# Side-chain choices for a nanobody against a gammaproteobacterial phosphatase

A tyrosine on a helix, with an arginine as its next-door neighbor, marks this site on a phosphatase from Gammaproteobacteria. The binder is a 121-residue nanobody. Every structure and binding outcome described here comes from computational prediction, not measurement.

Target sequence, possibly one domain of the protein: MSARIEDSFNFRRVSPQLTTSGVVGAERLASLAEQGYRAVINLLPDSSEQAVAGEAQLVLQQGLTYHHLAVDFAQPSVADYERFCTLMDELGKARVHVHCAANYRVTAFYACYAKQRGLWSAEQAKAFIHDVWAPQGYPGWQAWFEALNEQVLIA

Starting nanobody: QVQLQESGGGLEQPGGSLRLSCATSGVILSDYNTGWYRQAPGKQRELVATFASDGSRYYADFVEGRFTISRDNAKNTVYLQMNGLRPEDTAVYYCHAELFDFRRDYAYPYWGQGTQVTVSS

Here is the predicted structure of the unmutated complex.
């Protein structure tokens, strides 16, 4: 039995087409096509000790697309968020896995996206983040939510 | 070595109060983001409240103003004052602390062993 993506750190199933997590690991990454995935978005910088060497190749050799959008945890930027939104819009109905180290960056990014696209209420977006972590404890994230006019999600 | 030790749980009647304490050691508490989580049997662990290193606070919606988190840096202790207890508050309550490790790009959470809160129906 191939390693299952569902066993990835802090895994969350958003919909049949979208899953999120922290660290996946090389074995699980190599089995994504068998599970019907078409794309990976990776928010984890290559400088992280948690980064998988050769992750892009592991994903691409399965015929999937790979999108590396490194997000600095201490100082997340609005520009990174805007790039994330463009990628999400472009991927549409494809089955996608989005990951970082602990599902912190990813839950913040997707919650804002889902709220801004009308997919989720503020209450749903807030709950999705806080099921995983509390961004209120990180000044860079407080500033990021403020810059996006999404402070309600961490109030 | 970071250690967290909860106390103050117990059996209470609806409408009653409990004060949970989390004694910490091995940390400068003001540098950490701290909080309380709870887990009822058969349910996922859920965030109750946080006290960020900068002093800001967050409460889950189900708290509805009934609980107050506080921090005493001199005693290295985090508290959760729980008022207006309801049977649905029955759970094991866990103290939590974390500091982000930029080299590992990961926040290592530290957890206490938990303290049981039971509210009679």
């Amino acid at each position: 039995m191939s390693a299952r993506i569902e066993d990835s750190f802090n895994f969350r199933r958003v919909s049949p087409q979208l899953t999120t997590s922290g660290v996946v690991g090389a074995e699980r990454l190599a089995s994504l096509a068998e599970q019907g995935y078409r794309a990976v978005i990776n928010l984890l910088p290559d400088s992280s000790e948690q980064a998988v060497a050769g992750e892009a190749q592991l994903v691409l050799q399965q015929g999937l697309t790979y999108h590396h959008l490194a997000v600095d945890f201490a100082q997340p930027s609005v520009a990174d968020y805007e790039r994330f939104c463009t990628l999400m819009d472009e991927l549409g109905k494809a089955r996608v896995h989005v990951h970082c180290a602990a599902n912190y960056r990813v839950t913040a990014f997707y919650a804002c996206y889902a709220k801004q696209r009308g997919l989720w209420s503020a209450e749903q977006a807030k709950a999705f983040i806080h099921d995983v972590w509390a961004p209120q404890g990180y000044p860079g994230w407080q500033a990021w939510f403020e810059a996006l006019n999404e402070q309600v999600l961490i109030a | 070595q970071v250690q967290l030790q909860e106390s103050g749980g117990g059996l209470e009647q609806p409408g009653g109060s409990l004060r949970l304490s989390c004694a910490t050691s091995g940390v400068i508490l003001s540098d950490y983001n701290t909080g309380w989580y709870r887990q009822a049997p058969g349910k996922q662990r859920e965030l109750v409240a946080t006290f960020a290193s900068d002093g800001s606070r967050y409460y889950a919606d189900f708290v509805e103003g009934r609980f107050t988190i506080s921090r005493d840096n001199a005693k290295n202790t985090v508290y959760l004052q729980m008022n207006g207890l309801r049977p649905e508050d029955t759970a094991v309550y866990y103290c939590h602390a974390e500091l982000f490790d930029f080299r590992r790009d990961y926040a290592y959470p530290y957890w206490g062993q938990g303290t049981q809160v039971t509210v009679s129906s």

Numbering runs sequentially along each chain and follows no antibody scheme. At the start, CDR3 lies across that pair, target Y104 and R105, and the nearby loops, while CDR2 faces target residues between K126 and Q142. Each candidate is a mutation of the template, the best nanobody so far, and is compared with it.

## 1. F102Y

In CDR3, F102 rests against target A74. With tyrosine here, the nanobody is predicted to bind better. Y102 keeps that contact and reaches target F73, while a hydrogen bond to target S48 passes from the binder's R104 backbone to its D105. Broader packing or the newly polar tip may be responsible. F102Y enters the template.

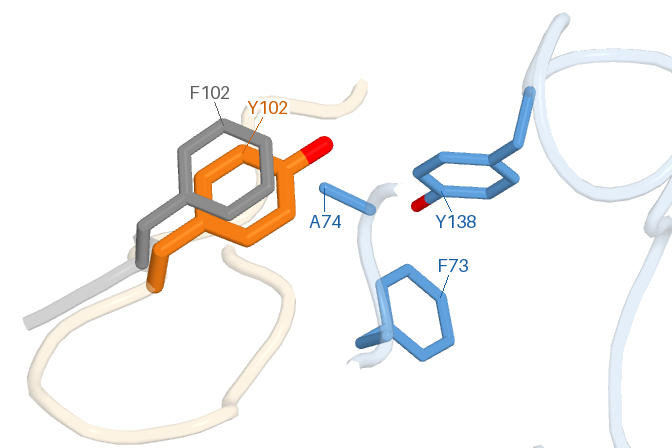
F102Y near target F73, A74 and Y138, with the old side chain gray, the new one orange and target residues blue. Here and below, any dashes link polar atoms that lie close in one sampled model; the description keeps to bonds found in a majority of the models.

## 2. Y108F

Y108 in CDR3 has no stable contact with the target. Removing its hydroxyl leaves predicted affinity about the same. Phenylalanine finds no partner either, suggesting that the hydroxyl contributes little. The template keeps Y108.

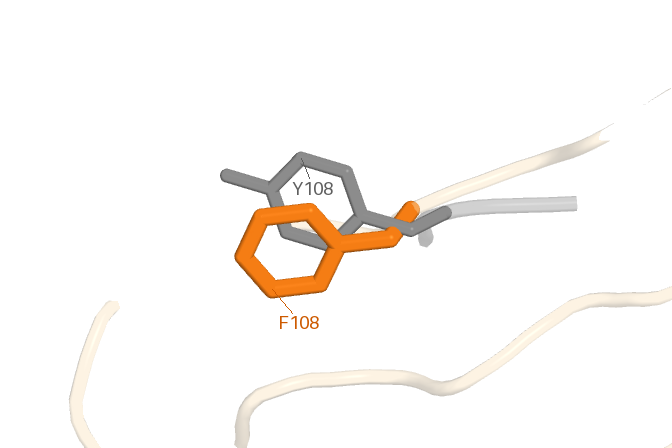
Y108F, with no target residue near enough to draw.

## 3. Y58L

Y58 in CDR2 lies against target Q136 and Q142 and hydrogen-bonds to the latter. The leucine candidate is predicted to bind worse. L58 meets target K126 and H130 instead, and binder D61 comes close to the similarly negative target E123. Loss of the broad ring, charge repulsion or both may explain the decline. Y58 stays.

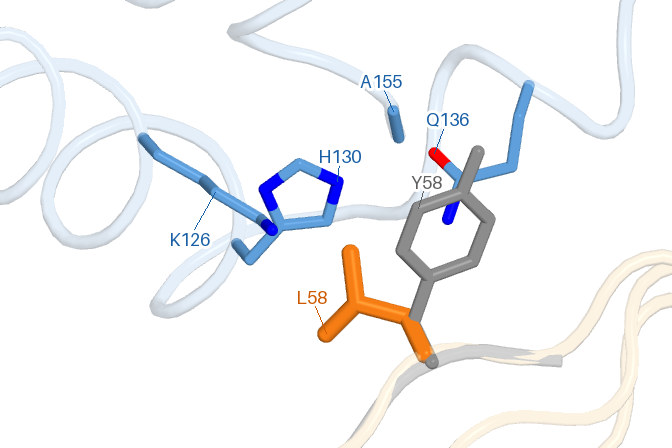
Y58L with target K126, H130, Q136 and A155, the old binder overlaid on the new pose.

## 4. Y58F

Phenylalanine keeps the ring of binder Y58 but lacks its hydroxyl, at a position that contacts target Q136 and Q142. Predicted affinity is essentially unchanged. F58 touches target K126, Q136, I154 and A155, while binder D105 loses its hydrogen bond to target S48. In this template the ring appears sufficient, perhaps because new packing offsets lost hydrogen bonding. The mutation is not carried forward.

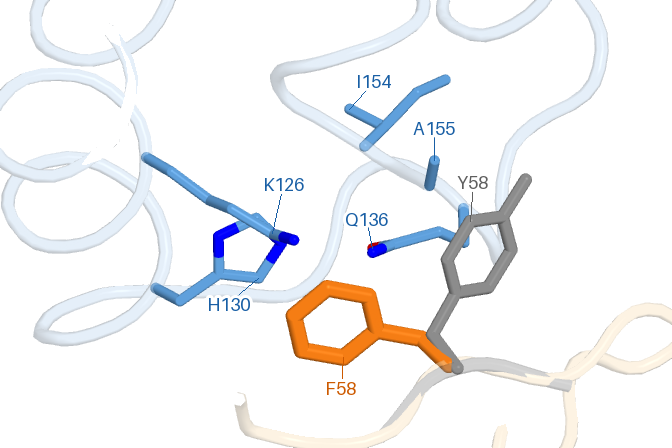
Y58F with target K126, H130, Q136, I154 and A155, the old binder overlaid on the new pose.

## 5. Y102K

Lysine replaces the CDR3 ring that covers target F73 and A74. By the model, this candidate is about as likely to bind as the template. K102 makes no lasting contact, and its neighbors rearrange: binder R104, for example, regains its backbone hydrogen bond to target S48. Ring packing here therefore seems dispensable, and a polar tip may be what lysine and tyrosine usefully share. The template retains Y102.

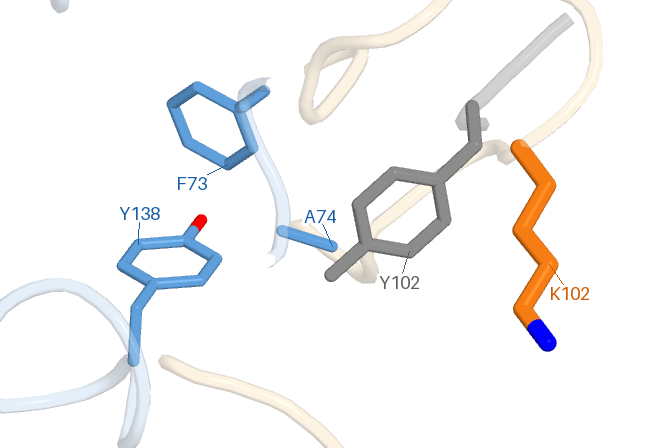
Y102K beside target F73, A74 and Y138.

## 6. A107S

The methyl group of A107 in CDR3 sits against target Y104. Predicted affinity decreases with serine, and the nanobody can no longer be placed reliably. There are no new contacts to interpret, but a hydroxyl may be costly to bury against an aromatic ring. A107 remains.

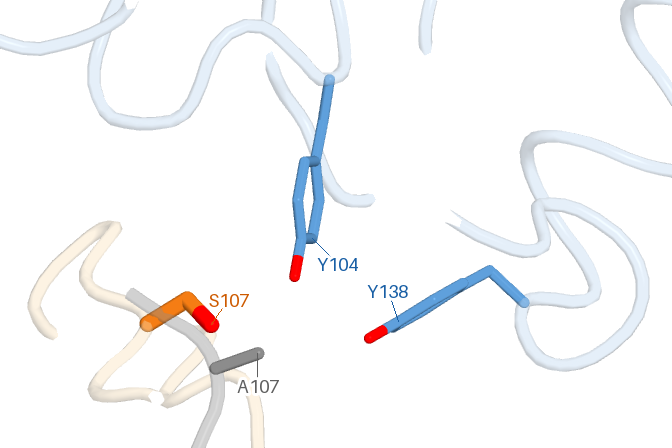
A107S beside target Y104 and Y138.

## 7. R103S

R103 in CDR3 engages target E49 through packing, a salt bridge and a hydrogen bond between backbones. The serine candidate is predicted to bind about equally well. S103 only grazes target S47 and E49, so this salt bridge apparently adds little, as is common for charge pairs exposed to water. The template is unchanged.

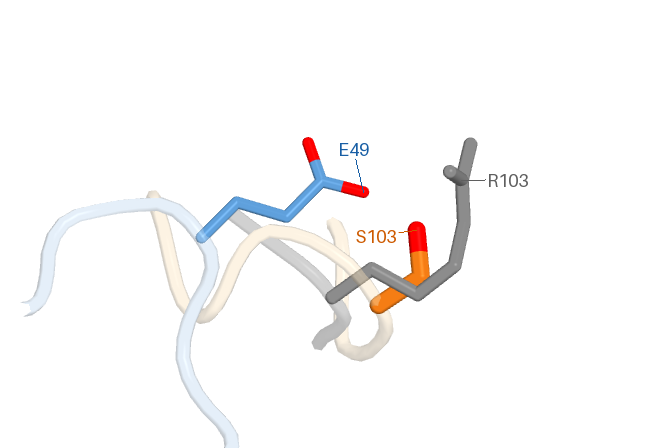
R103S beside target E49.

## 8. Y59W

Y59 in CDR2 just brushes target A155. Enlarging it to tryptophan makes no appreciable difference to predicted affinity. W59 has no consistent target partner, which suggests a peripheral position. Y59 is kept.

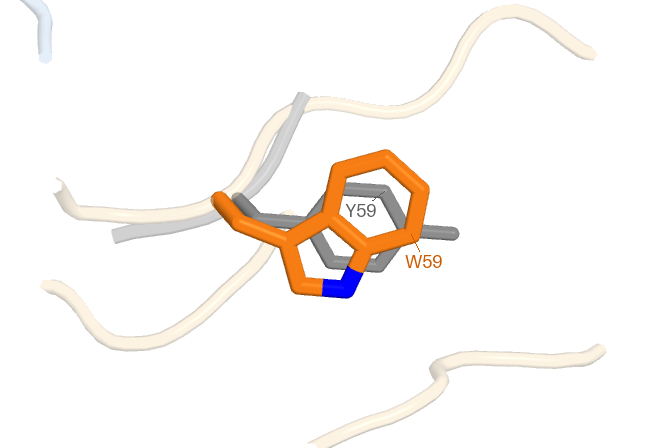
Y59W, with no target residue close enough to show.

## 9. Y102W

Tryptophan puts a larger ring where binder Y102 meets target F73 and A74. This candidate is less likely to bind, by the model. W102 keeps only target A74, and the hydrogen bond to target S48 reverts from binder D105 to the binder's R104 backbone. The tolerated lysine causes that switch too, so a likelier explanation is that this position prefers a polar end to hydrophobic bulk. Y102 stays.

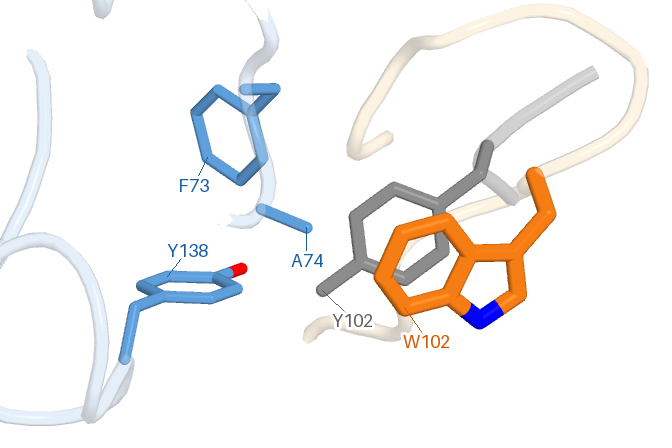
Y102W beside target F73, A74 and Y138.

## 10. D105S

D105 in CDR3 forms a salt bridge with target R105, hydrogen-bonds to target S48 and nestles against target L44 and S48. With serine, the nanobody is predicted to bind worse. Its placement becomes uncertain, plausibly because a short, neutral side chain cannot replace a carboxylate paired with arginine. The template keeps D105.

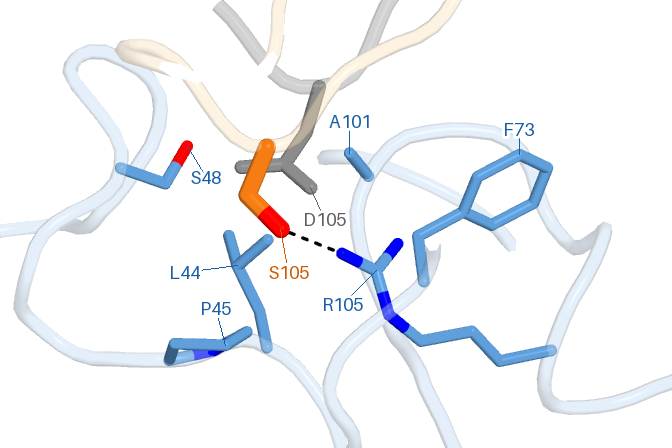
D105S among target L44, P45, S48, F73, A101 and R105.

## 11. S56I

S56 in CDR2 makes only glancing contact with target Q142. Predicted affinity increases with isoleucine. I56 itself merely skims target Q136 and Q142, but nearby binder Y58 gains packing against target K126, I154 and A155. The benefit may be indirect, with the branched side chain helping to seat that ring. S56I joins F102Y in the template.

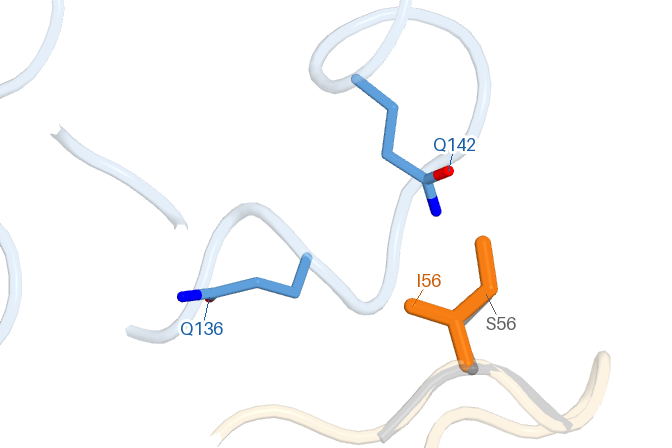
S56I with target Q136 and Q142, the old binder overlaid on the new pose.

## 12. P109E

P109, late in CDR3, has no steady partner on the target. The glutamate candidate is predicted to bind far better. E109 lies against target F9 and Y104 and hydrogen-bonds to target N10 and Y104, while binder E98 gives up its own bond to that tyrosine.

Elsewhere, binder N33 moves its hydrogen bond from the target's G137 backbone to target Y138. Binder Y37 gains a hydrogen bond to the target's H130 backbone, as does binder T50 to target Q136. Glutamate probably reaches polar groups that proline cannot, and freeing the backbone may help the wider interface settle. P109E is carried forward.

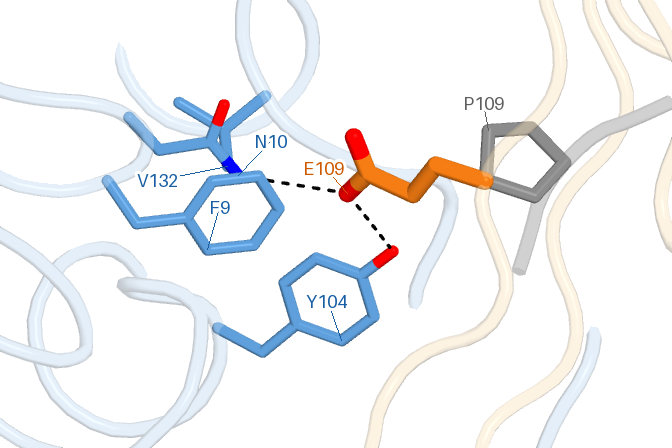
P109E among target F9, N10, Y104 and V132.

## 13. R104V

Binder R104 in CDR3 lies along target E49 and forms a salt bridge with it. Predicted affinity decreases sharply with valine. V104 still touches the glutamate but cannot pair with its charge, and binder T50 loses its hydrogen bond to target Q136. Positive charge seems to matter much more here than it does at binder R103 in the earlier template. R104 stays.

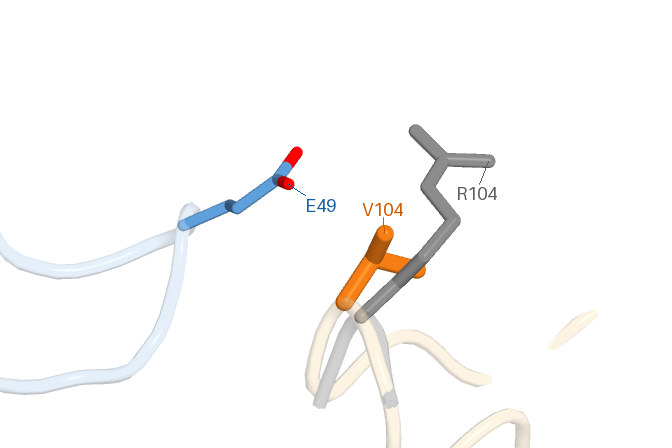
R104V beside target E49.

## 14. F100I

F100 in CDR3 fits among target F73, Y104 and Y138, and its backbone hydrogen-bonds to the last of these. Isoleucine makes the nanobody far less likely to bind, by the model. No dependable binding arrangement emerges. Since both residues are hydrophobic, this aromatic cluster probably needs the flat shape and reach of a ring. F100 is retained.

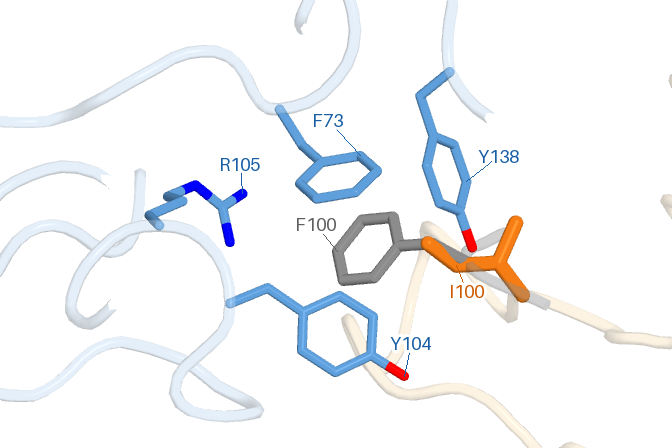
F100I among target F73, Y104, R105 and Y138.

## 15. A52Y

A52 in CDR2 lightly touches target G137. The tyrosine candidate is predicted to bind much worse. Y52 presses against target Q136 and G137 and hydrogen-bonds to the glutamine, but binder T50 loses its packing on target A134 and its bond to target Q136. The bond from binder N33 to target Y138 also goes. The large ring appears to make its contacts at its neighbors' expense, and A52 remains.

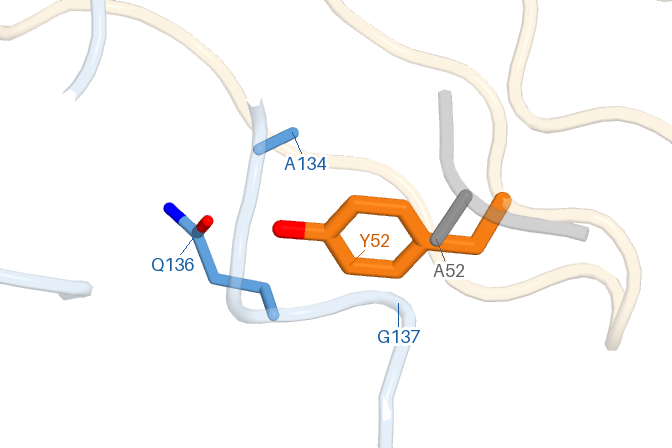
A52Y beside target A134, Q136 and G137.

## 16. Y58F

This mutation returns in a template containing I56 and E109, where binder Y58 contacts target K126, H130, Q136, I154 and A155. Predicted affinity decreases. F58 has only faint contact with target Q136, and the hydrogen bonds from binder N33 to target Y138 and binder T50 to target Q136 disappear. The hydroxyl may now help position the ring, although it has no evident hydrogen bond to the target. A mutation that is neutral in one template can thus be costly in another. Y58 is kept.

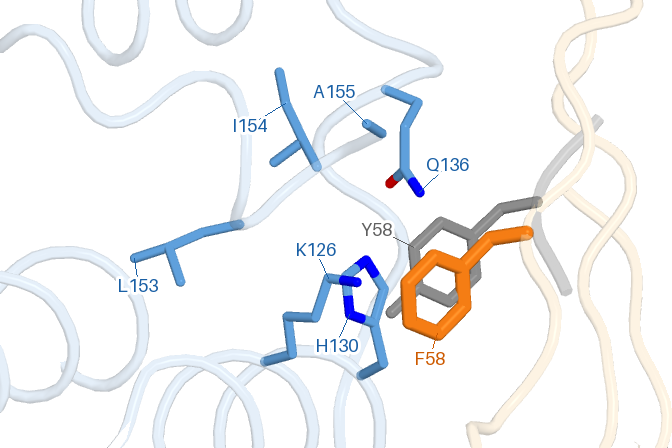
Y58F among target K126, H130, Q136, L153, I154 and A155.

## 17. Y106T

Y106 in CDR3 leans on target Q50. By the model, the threonine candidate is much less likely to bind. T106 still reaches that glutamine, but the nanobody shifts. Binder N33 trades target Y138 for target Y104, binder E98 picks up target F9 and N10, and framework residues Y37 and L47 lose contacts with target H130. The large ring may brace the binding orientation, a role its local contact alone does not reveal. Y106 stays.

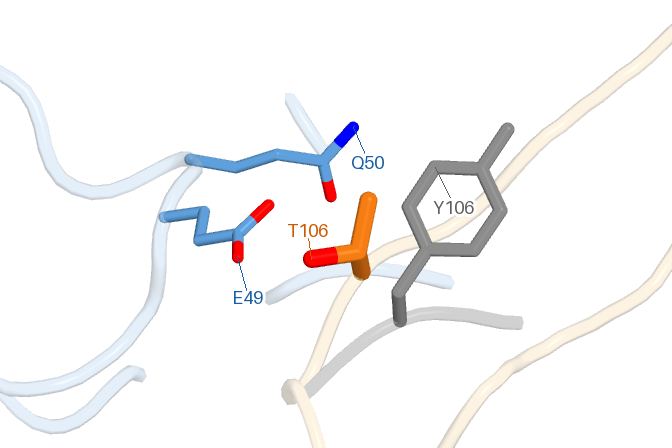
Y106T beside target E49 and Q50.

## 18. N33F

N33 in CDR1 hydrogen-bonds to target Y138. With phenylalanine, predicted affinity decreases greatly. F33 settles against target D131, V132 and W133, and the nanobody moves, breaking the framework contacts with target H130 and the packing of binder T50 on target A134. The ring cannot replace the amide's hydrogen bond and is probably too large for the original arrangement. The template keeps N33.

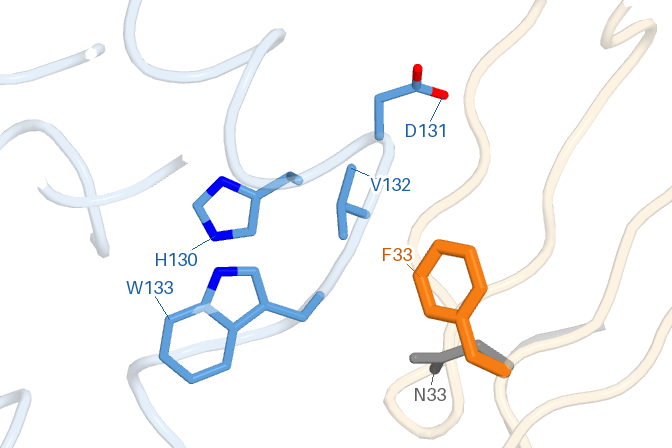
N33F with target H130, D131, V132 and W133, the old binder overlaid on the new pose.

## The final design

The best design is candidate 12, which combines F102Y, S56I and P109E. It is predicted to bind far better than the starting nanobody, and its interface is modelled with confidence.

Final sequence: QVQLQESGGGLEQPGGSLRLSCATSGVILSDYNTGWYRQAPGKQRELVATFASDGIRYYADFVEGRFTISRDNAKNTVYLQMNGLRPEDTAVYYCHAELFDYRRDYAYEYWGQGTQVTVSS

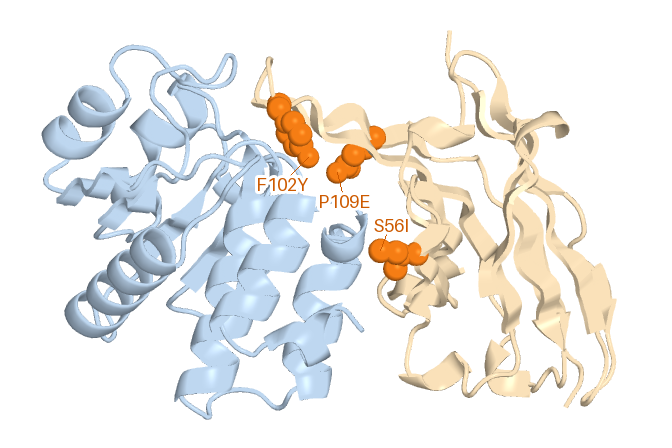
The whole final complex, with the target pale blue, the binder pale orange and the side chains changed by S56I, F102Y and P109E as orange spheres.

## What this target wants from a binder

The predictions favor a CDR3 that surrounds target Y104 with an aromatic ring at binder position 100, a small nonpolar residue at 107 and a glutamate at 109 that also reaches target N10. They favor complementary charges nearby, with binder R104 against target E49 and binder D105 against target R105. Tyrosine at binder position 106 appears to maintain the orientation, while 102 does best with a polar-tipped residue, tyrosine or lysine.

Outside CDR3, the modelled preference is for a compact hydrogen-bonding residue at binder position 33, a small one at 52, isoleucine at 56 and tyrosine at 58. Framework Y37 and L47 complete the interface at target H130. Binder positions 59, 103 and 108 each tolerate the one substitution tried.

The predictions argue against bulky rings at binder positions 33 and 52, tryptophan at 102, serine at 107, loss of charge at 104 or 105, and loss of the ring at 58, 100 or 106. New local contacts are a poor trade when they displace the surrounding hydrogen bonds and framework packing.